# Mutating a nanobody against a regulator of polyketide synthase expression

The starting design is a 113-residue nanobody aimed at a regulator of polyketide synthase expression from Mycobacteriaceae.

Target sequence (possibly a single domain): MLGKAYGPDRLHDLVHPGIVGLIEQRRDDLLRTLETYLANGGDVRRTSEELFLHRSTLYYRLEKLTEAVGGDLSDGETRFELMLSLRLARLAGLYHPDSTDV

Starting nanobody: DVQLVESGGGLVQPGGSLRLSCAASESISPTKLMAWYRQGPGEQRELVAVILSSGIIDYADSVKGRFTISRDNAKNMVYLLMSNLRPEDTAVYYCNRYGEEPWGQGTQVTVSS

The two are predicted to dock like this:
């Protein structure tokens, strides 16, 4: 139960600000898209197939994600920091990537 | 209206390489998402490669591993490096902001032995 040790105020200290913003805006669609993209190593084709999205919808979401995180999603350090942030958010119960509403 | 001008096409033998360029006609930066398309004789225009403002890149399966899209934001240029060219790559190549009108004149690539 990491949520007890990492309440919302402590989360802001540990998680990328862009991820915090997406959580606060309840953009689970973008968070799920980002996590899937990162888990597939940046493979756009696999990501679109896994999410059941047309490529154009995925491009749009990736552009919105870039705006939200303020960084280069193709950069390895950025990818690592974002994946760590998503894992922490999931462990804290603030984000649920396995929704059947995809 | 921002216009994009394609160049760098030509005649090349199979296995050869070409580099296509796309420049803004009025020194206006390209938009966030840029793409290369191609249209072969009697065919519909198809997406070849896309590069997002984030640097994320995607390719059509037919060209993956052979073509490389890149951009130089300082120069307002987008490039398509085509390697190991095949006769089926023969087409007019267009750069565009993901399918938006109007389309430029394009640049002809002909791969023939």
């Amino acid at each position: 139960m990491l949520g007890k040790a990492y309440g919302p105020d402590r989360l802001h200290d540990l998680v990328h600000p862009g991820i915090v913003g997406l959580i606060e805006q309840r953009r689970d669609d973008l968070l799920r898209t980002l996590e899937t993209y990162l888990a597939n190593g940046g493979d756009v084709r696999r990501t679109s197939e896994e999410l059941f999205l047309h490529r154009s919808t995925l491009y749009y979401r990736l552009e919105k994600l870039t705006e939200a995180v303020g960084g280069d999603l193709s950069d390895g350090e950025t990818r690592f920091e974002l994946m760590l942030s998503l894992r922490l958010a999931r462990l804290a119960g603030l984000y649920h990537p396995d929704s059947t509403d995809v | 209206d921002v216009q994009l001008v394609e160049s760098g096409g030509g005649l090349v033998q199979p296995g050869g390489s070409l580099r296509l360029s796309c420049a803004a006609s009025e020194s206006i930066s390209p938009t966030k998402l840029m793409a290369w398309y191609r249209q072969g004789p009697g065919e519909q225009r198809e997406l070849v490669a896309v590069i997002l403002s984030s640097g994320i890149i995607d390719y059509a399966d037919s060209v993956k591993g052979r073509f490389t899209i890149s951009r130089d934001n300082a120069k307002n240029m987008v490039y398509l490096l085509m390697s190991n060219l095949r006769p089926e790559d023969t087409a007019v190549y267009y750069c565009n902001r993901y399918g938006e009108e109007p389309w430029g004149q394009g640049t002809q690539v002909t791969v023939s032995s």

All structures and binding effects here are computed, not measured. Numbering runs sequentially along each chain rather than following an antibody scheme.

The nanobody sits against a largely helical surface, mostly using CDR2. Its Leu33, Leu47, Val50, Leu52 and Tyr98 gather around target Tyr59, while its Ile56 meets target Tyr37, Leu62 and Leu73. Binder Asp58 forms a salt bridge with target Arg55 and a hydrogen bond with target Tyr59, and binder Ser53 hydrogen-bonds to target Glu63.

Each round mutates the best design so far, called the parent.

## Round 1: Y98S

Y98S in CDR3 is predicted to diminish binding. The parent's tyrosine rests against target Ser56 and Tyr59, whereas the serine variant cannot be placed reliably. Serine is probably too small to replace the ring's contact surface.

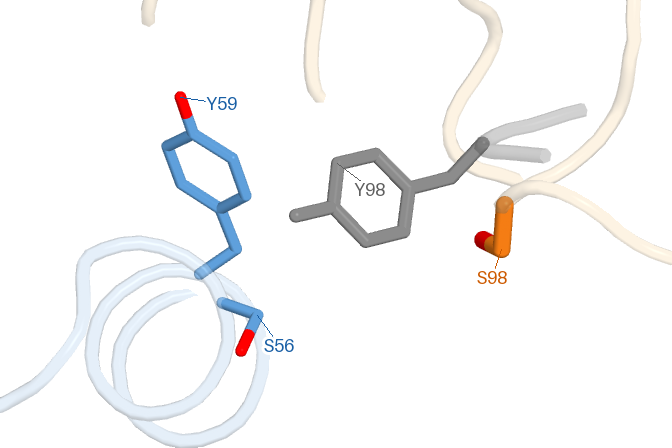
Y98S near target Ser56 and Tyr59, with the old side chain gray, the new one orange and target residues blue. These views use one predicted model apiece and draw its polar contacts as dashes; a bond that most other predictions lack is treated as absent in the text.

## Round 2: D58R

D58R in CDR2 is also expected to diminish binding, and no dependable pose emerges. Aspartate pairs with target Arg55, hydrogen-bonds to target Tyr59 and touches target Val44. Arginine removes the complementary charge and likely adds repulsion.

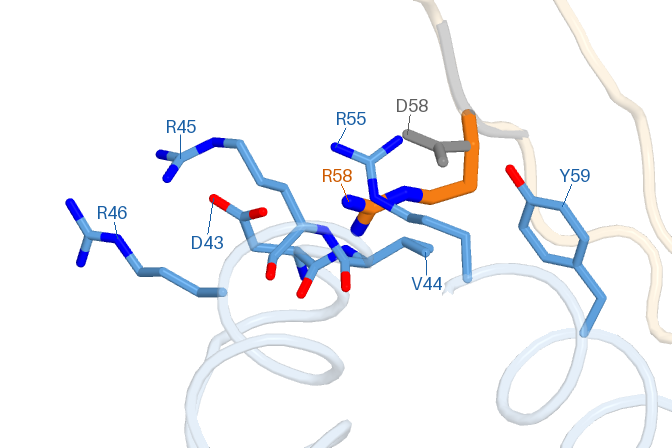
D58R overlaid on the parent's pose, near target Val44, Arg45, Arg55 and Tyr59.

## Round 3: L33E

With L33E in CDR1, predicted binding diminishes and the pose becomes uncertain. Leucine offers a nonpolar surface to target Tyr59. Glutamate would bring a charge against that ring and near target Glu63, plausibly a poor fit for both.

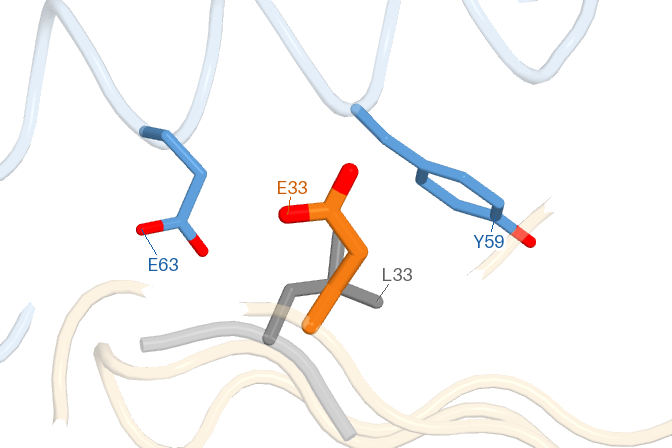
L33E beside target Tyr59 and Glu63.

## Round 4: D58G

D58G is predicted to diminish binding, again without a trustworthy pose. Glycine cannot supply aspartate's bonds to target Arg55 and Tyr59. Since it adds neither charge nor bulk, the carboxylate itself seems to matter.

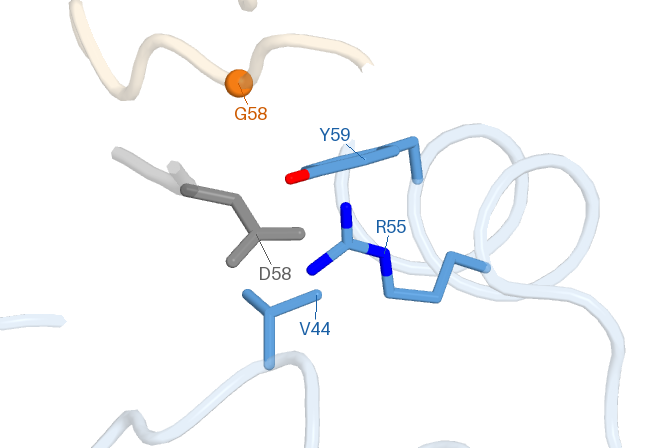
D58G near target Val44, Arg55 and Tyr59.

## Round 5: I57V

I57V in CDR2 is predicted to boost binding greatly, and it becomes the parent. Both side chains only graze target Val44, and binder Tyr98 loses its contact with target Ser56. The contacts do not explain this gain.

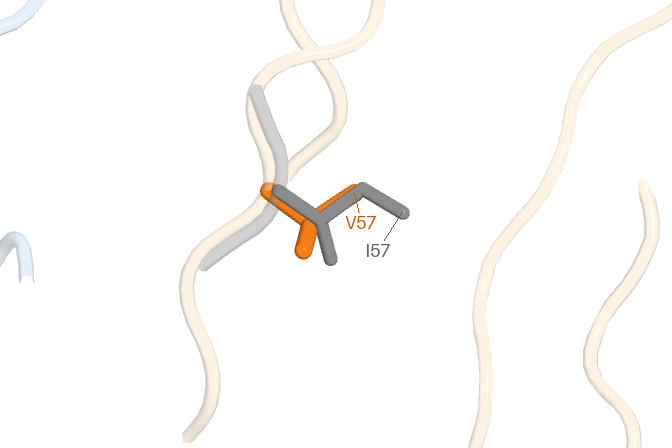
I57V, with no target residue close enough to draw.

## Round 6: T31S

T31S in CDR1 leaves predicted binding essentially unchanged and is not kept. Either residue only brushes target Glu63, so the methyl group appears dispensable. Binder Tyr98 regains target Ser56 without evident benefit.

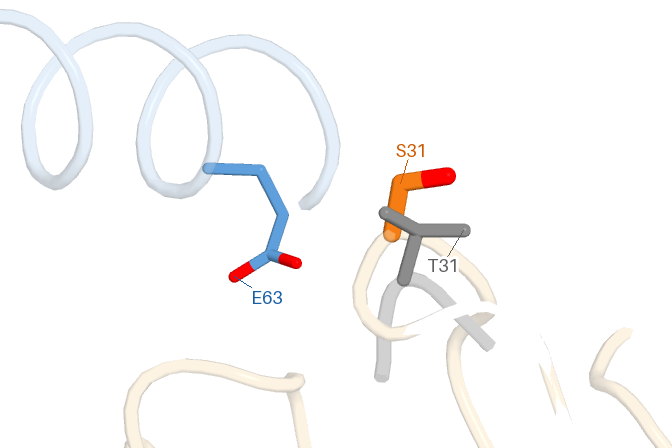
T31S beside target Glu63.

## Round 7: S53L, I56T and Y59K

Together, S53L, I56T and Y59K in the binder's CDR2 are predicted to diminish binding. Leu53 trades serine's hydrogen bond to target Glu63 for contact with target Thr66, Gly71 and Asp72. Thr56 gives up isoleucine's hold on target Leu62 and Leu73, and Lys59 loses tyrosine's faint touch on target Arg55.

The pose shifts, and binder Lys32 gains a salt bridge to target Glu63. Lost hydrophobic contact at position 56 may outweigh that, but no mutation is isolated.

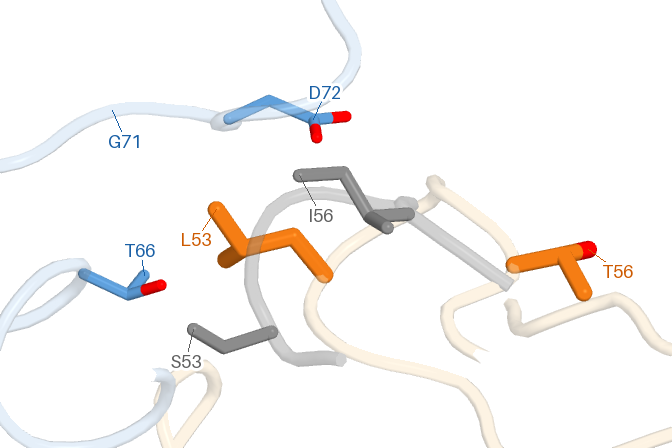
S53L and I56T, with the parent overlaid on the new pose, and target Thr66, Gly71 and Asp72.

## Round 8: L52I

L52I in CDR2 gives a predicted boost in binding and is carried forward. Leucine touches target Tyr59 and Glu63, while isoleucine settles against target Leu62. Binder Thr31 now reaches target Thr66, binder Leu33 gains a backbone hydrogen bond to target Glu63, and binder Tyr98 recovers target Ser56.

Some contacts go, including binder Ser53's hydrogen bond to target Glu63. The different branching may seat the loops better overall.

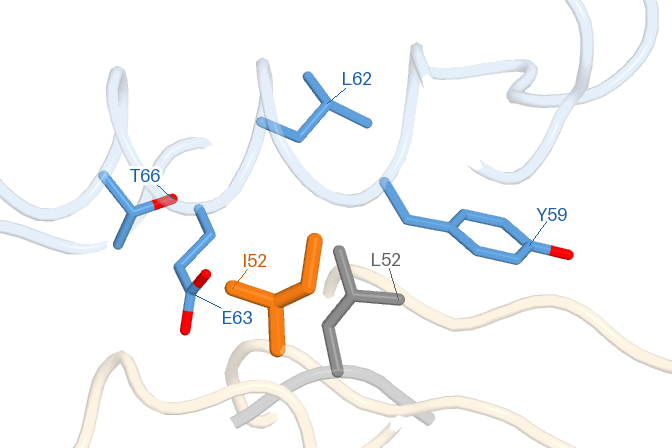
L52I among target Tyr59, Leu62, Glu63 and Thr66.

## Round 9: L33K, V50Q and Y98D

Combining L33K, V50Q and Y98D is predicted to diminish binding sharply, leaving no reliable pose. All three parent residues, from CDR1, CDR2 and CDR3 respectively, contact target Tyr59. Polar or charged replacements probably strip away the ring's nonpolar surroundings, though their individual shares are unknown.

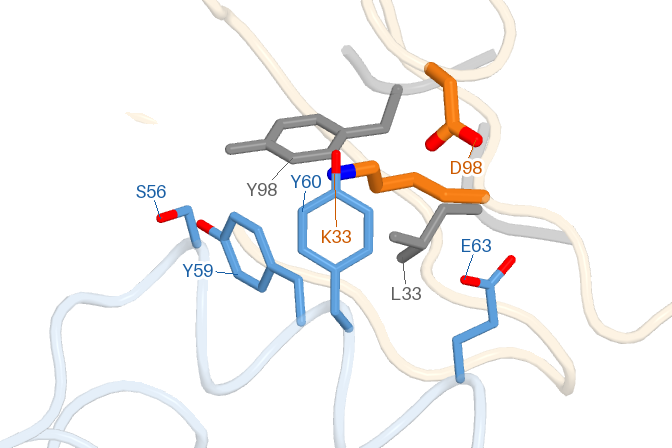
L33K and Y98D overlaid on the parent's pose, with target Ser56, Tyr59, Tyr60 and Glu63.

## Round 10: T31S, S53H and G55S

T31S, S53H and G55S are jointly predicted to boost binding, and all enter the parent. Ser31 keeps threonine's contact with target Thr66 and adds target Glu67. His53 exchanges serine's hydrogen bond to target Asp72 for contact with target Thr66, Gly71 and Asp72. Ser55 hydrogen-bonds to that aspartate, where glycine only skimmed target Ser74.

Closer engagement of this target loop may offset contacts lost at target Ser56 and Tyr60. T31S was neutral in an earlier parent, but credit here belongs to the set.

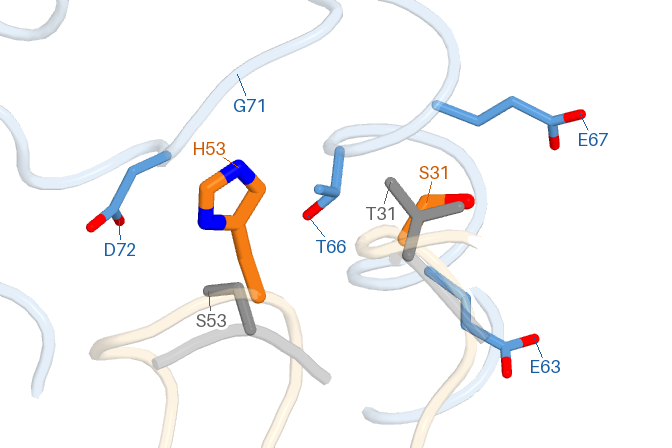
T31S and S53H with target Glu63, Thr66, Glu67, Gly71 and Asp72.

## Round 11: D58L

Predicted binding diminishes steeply with D58L, and the pose is unresolved. Leucine roughly matches aspartate's shape but cannot bond to target Arg55 or Tyr59, suggesting that filling the space is not enough.

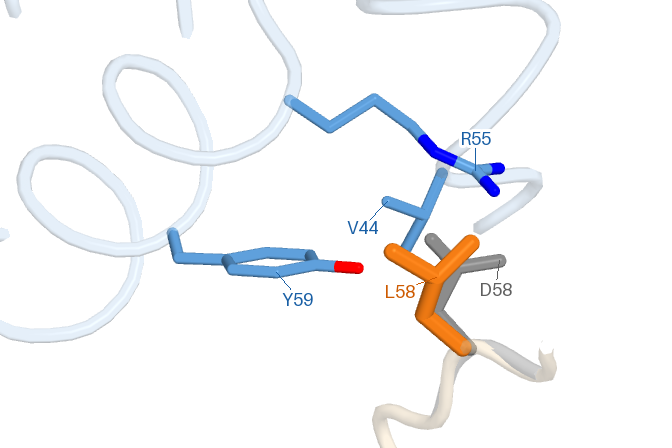
D58L overlaid on the parent's pose, near target Val44, Arg55 and Tyr59.

## Round 12: V50F

V50F in CDR2 is predicted to diminish binding substantially. Phenylalanine, like valine, contacts target Tyr59, but binder Ile56 loses target Tyr37 and binder Lys32 approaches the like-charged target Lys64. The larger ring may disturb the fit, despite a new salt bridge from binder Asp58 to target Arg45 and a hydrogen bond from binder Ser55 to target Ser74.

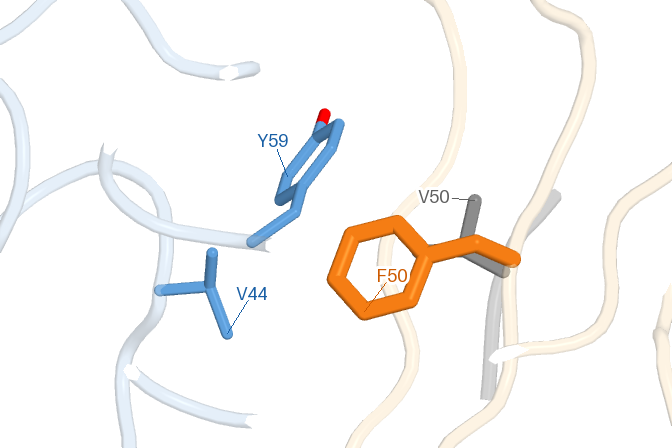
V50F beside target Val44 and Tyr59.

## Round 13: I52D, S54K and S55Q

The CDR2 combination I52D, S54K and S55Q is expected to diminish binding severely, and no credible placement results. In the parent, Ile52 contacts target Leu62, Glu63 and Thr66, Ser54 grazes target Asp72, and Ser55 hydrogen-bonds to it. An aspartate between a leucine and a glutamate looks unfavorable, although the other mutations could contribute.

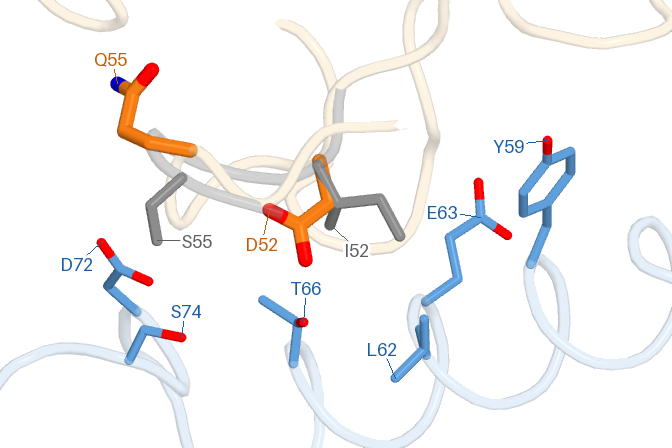
I52D and S55Q overlaid on the parent's pose, with target residues including Leu62, Glu63, Thr66 and Asp72.

## Round 14: S31R

S31R is predicted to diminish binding markedly. Arginine keeps serine's contacts with target Thr66 and Glu67 and reaches target Gly70, but forms no salt bridge. Binder His53 loses target Thr66 and Gly71, so the added bulk may displace it, a cost that new hydrogen bonds elsewhere apparently cannot repay.

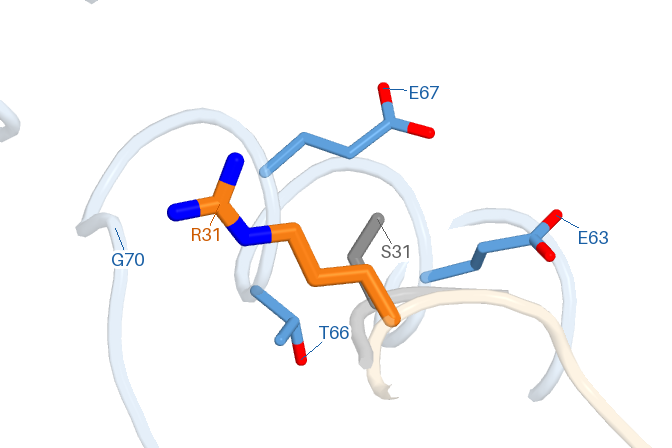
S31R near target Glu63, Thr66, Glu67 and Gly70.

## Round 15: I56L

I56L makes little difference to predicted binding, so isoleucine stays. Leucine preserves the contacts with target Tyr37 and Leu73 and adds target Leu62. This hydrophobic patch seems to accept either shape.

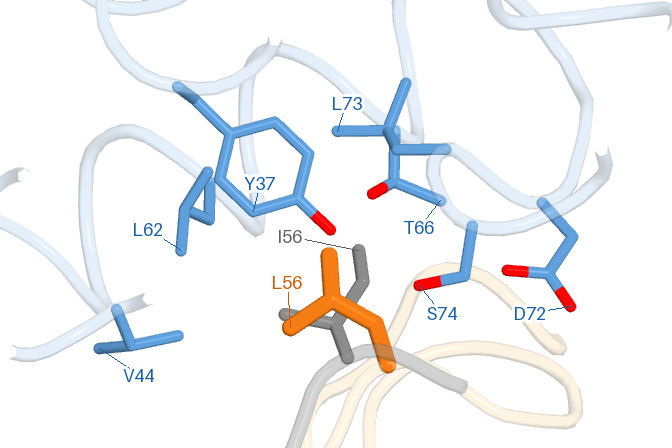
I56L among target residues including Tyr37, Leu62 and Leu73.

## Round 16: S31Y, S55G and D58N

With S31Y, S55G and D58N, predicted binding diminishes drastically and the pose is undetermined. Tyrosine adds bulk where serine meets target Thr66 and Glu67, glycine removes the hydroxyl available to target Asp72, and asparagine lacks the charge that pairs with target Arg55. Each is a plausible cause, but none is tested alone.

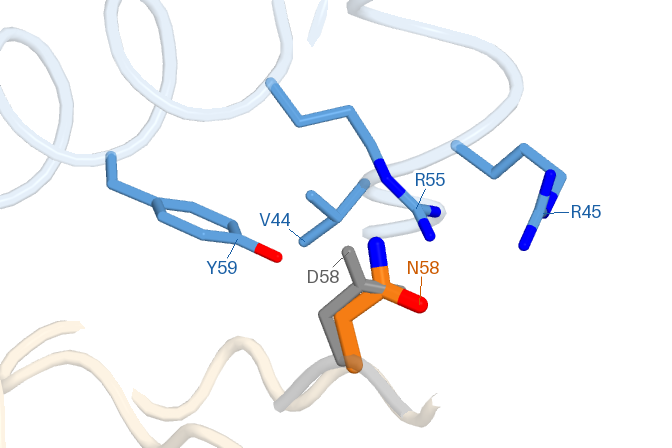
D58N overlaid on the parent's pose, near target Val44, Arg45, Arg55 and Tyr59.

## Round 17: L33P

L33P is predicted to boost binding and is kept. Proline still touches target Glu63 but gives up leucine's backbone hydrogen bond to it and the contact with target Tyr59. Binder Tyr98 regains target Ser56, while binder Ile52 loses target Thr66. The contacts do not readily explain the gain, though proline might stiffen CDR1 without introducing a charge.

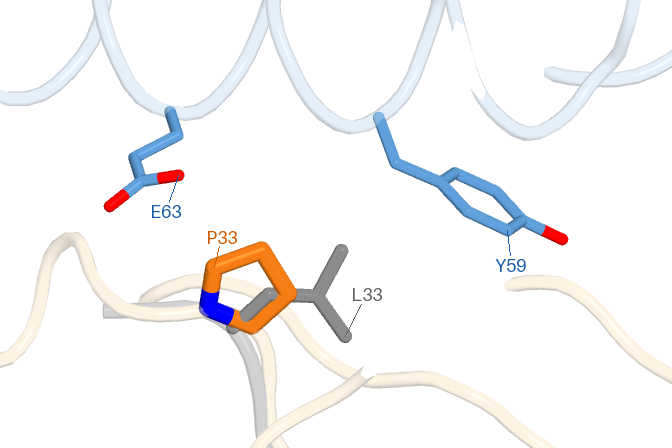
L33P beside target Tyr59 and Glu63.

## The final design and what the target wants

The best design carries T31S, L33P, L52I, S53H, G55S and I57V. It is predicted to bind far better than the start, with a confidently modelled interface.

Final sequence: DVQLVESGGGLVQPGGSLRLSCAASESISPSKPMAWYRQGPGEQRELVAVIIHSSIVDYADSVKGRFTISRDNAKNMVYLLMSNLRPEDTAVYYCNRYGEEPWGQGTQVTVSS

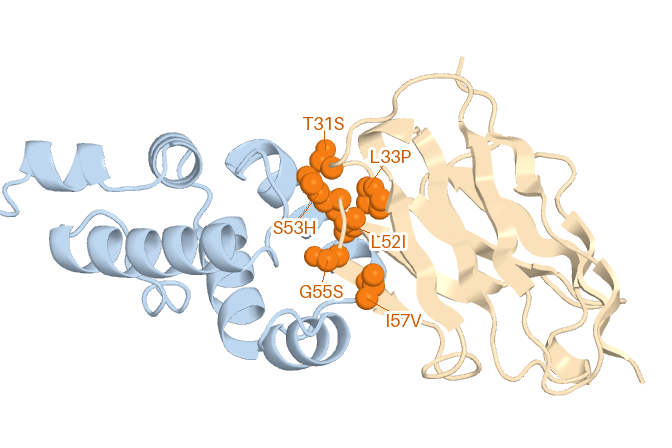
The final complex, with the target pale blue, the binder pale orange and side chains that differ from the start as orange spheres.

The predictions favor aspartate at binder position 58, bonding to target Arg55 and Tyr59. Around that target tyrosine, they favor the binder's compact Val50 and aromatic Tyr98. Target Leu62 suits isoleucine at binder position 52, and target Tyr37 and Leu73 accept isoleucine or leucine at 56.

Toward target Thr66, Glu67 and the Asp72 loop, the binder's Ser31, His53 and Ser55 are favored as a group. Its Pro33 and Val57 each improve predicted binding, for reasons the contacts leave open.

The predictions argue against replacing binder Asp58, putting charges at 33 or 98, shrinking Tyr98, or adding large side chains at 31 or 50. Extra contacts alone are a poor guide, since several variants gain salt bridges or hydrogen bonds yet are predicted to bind more weakly.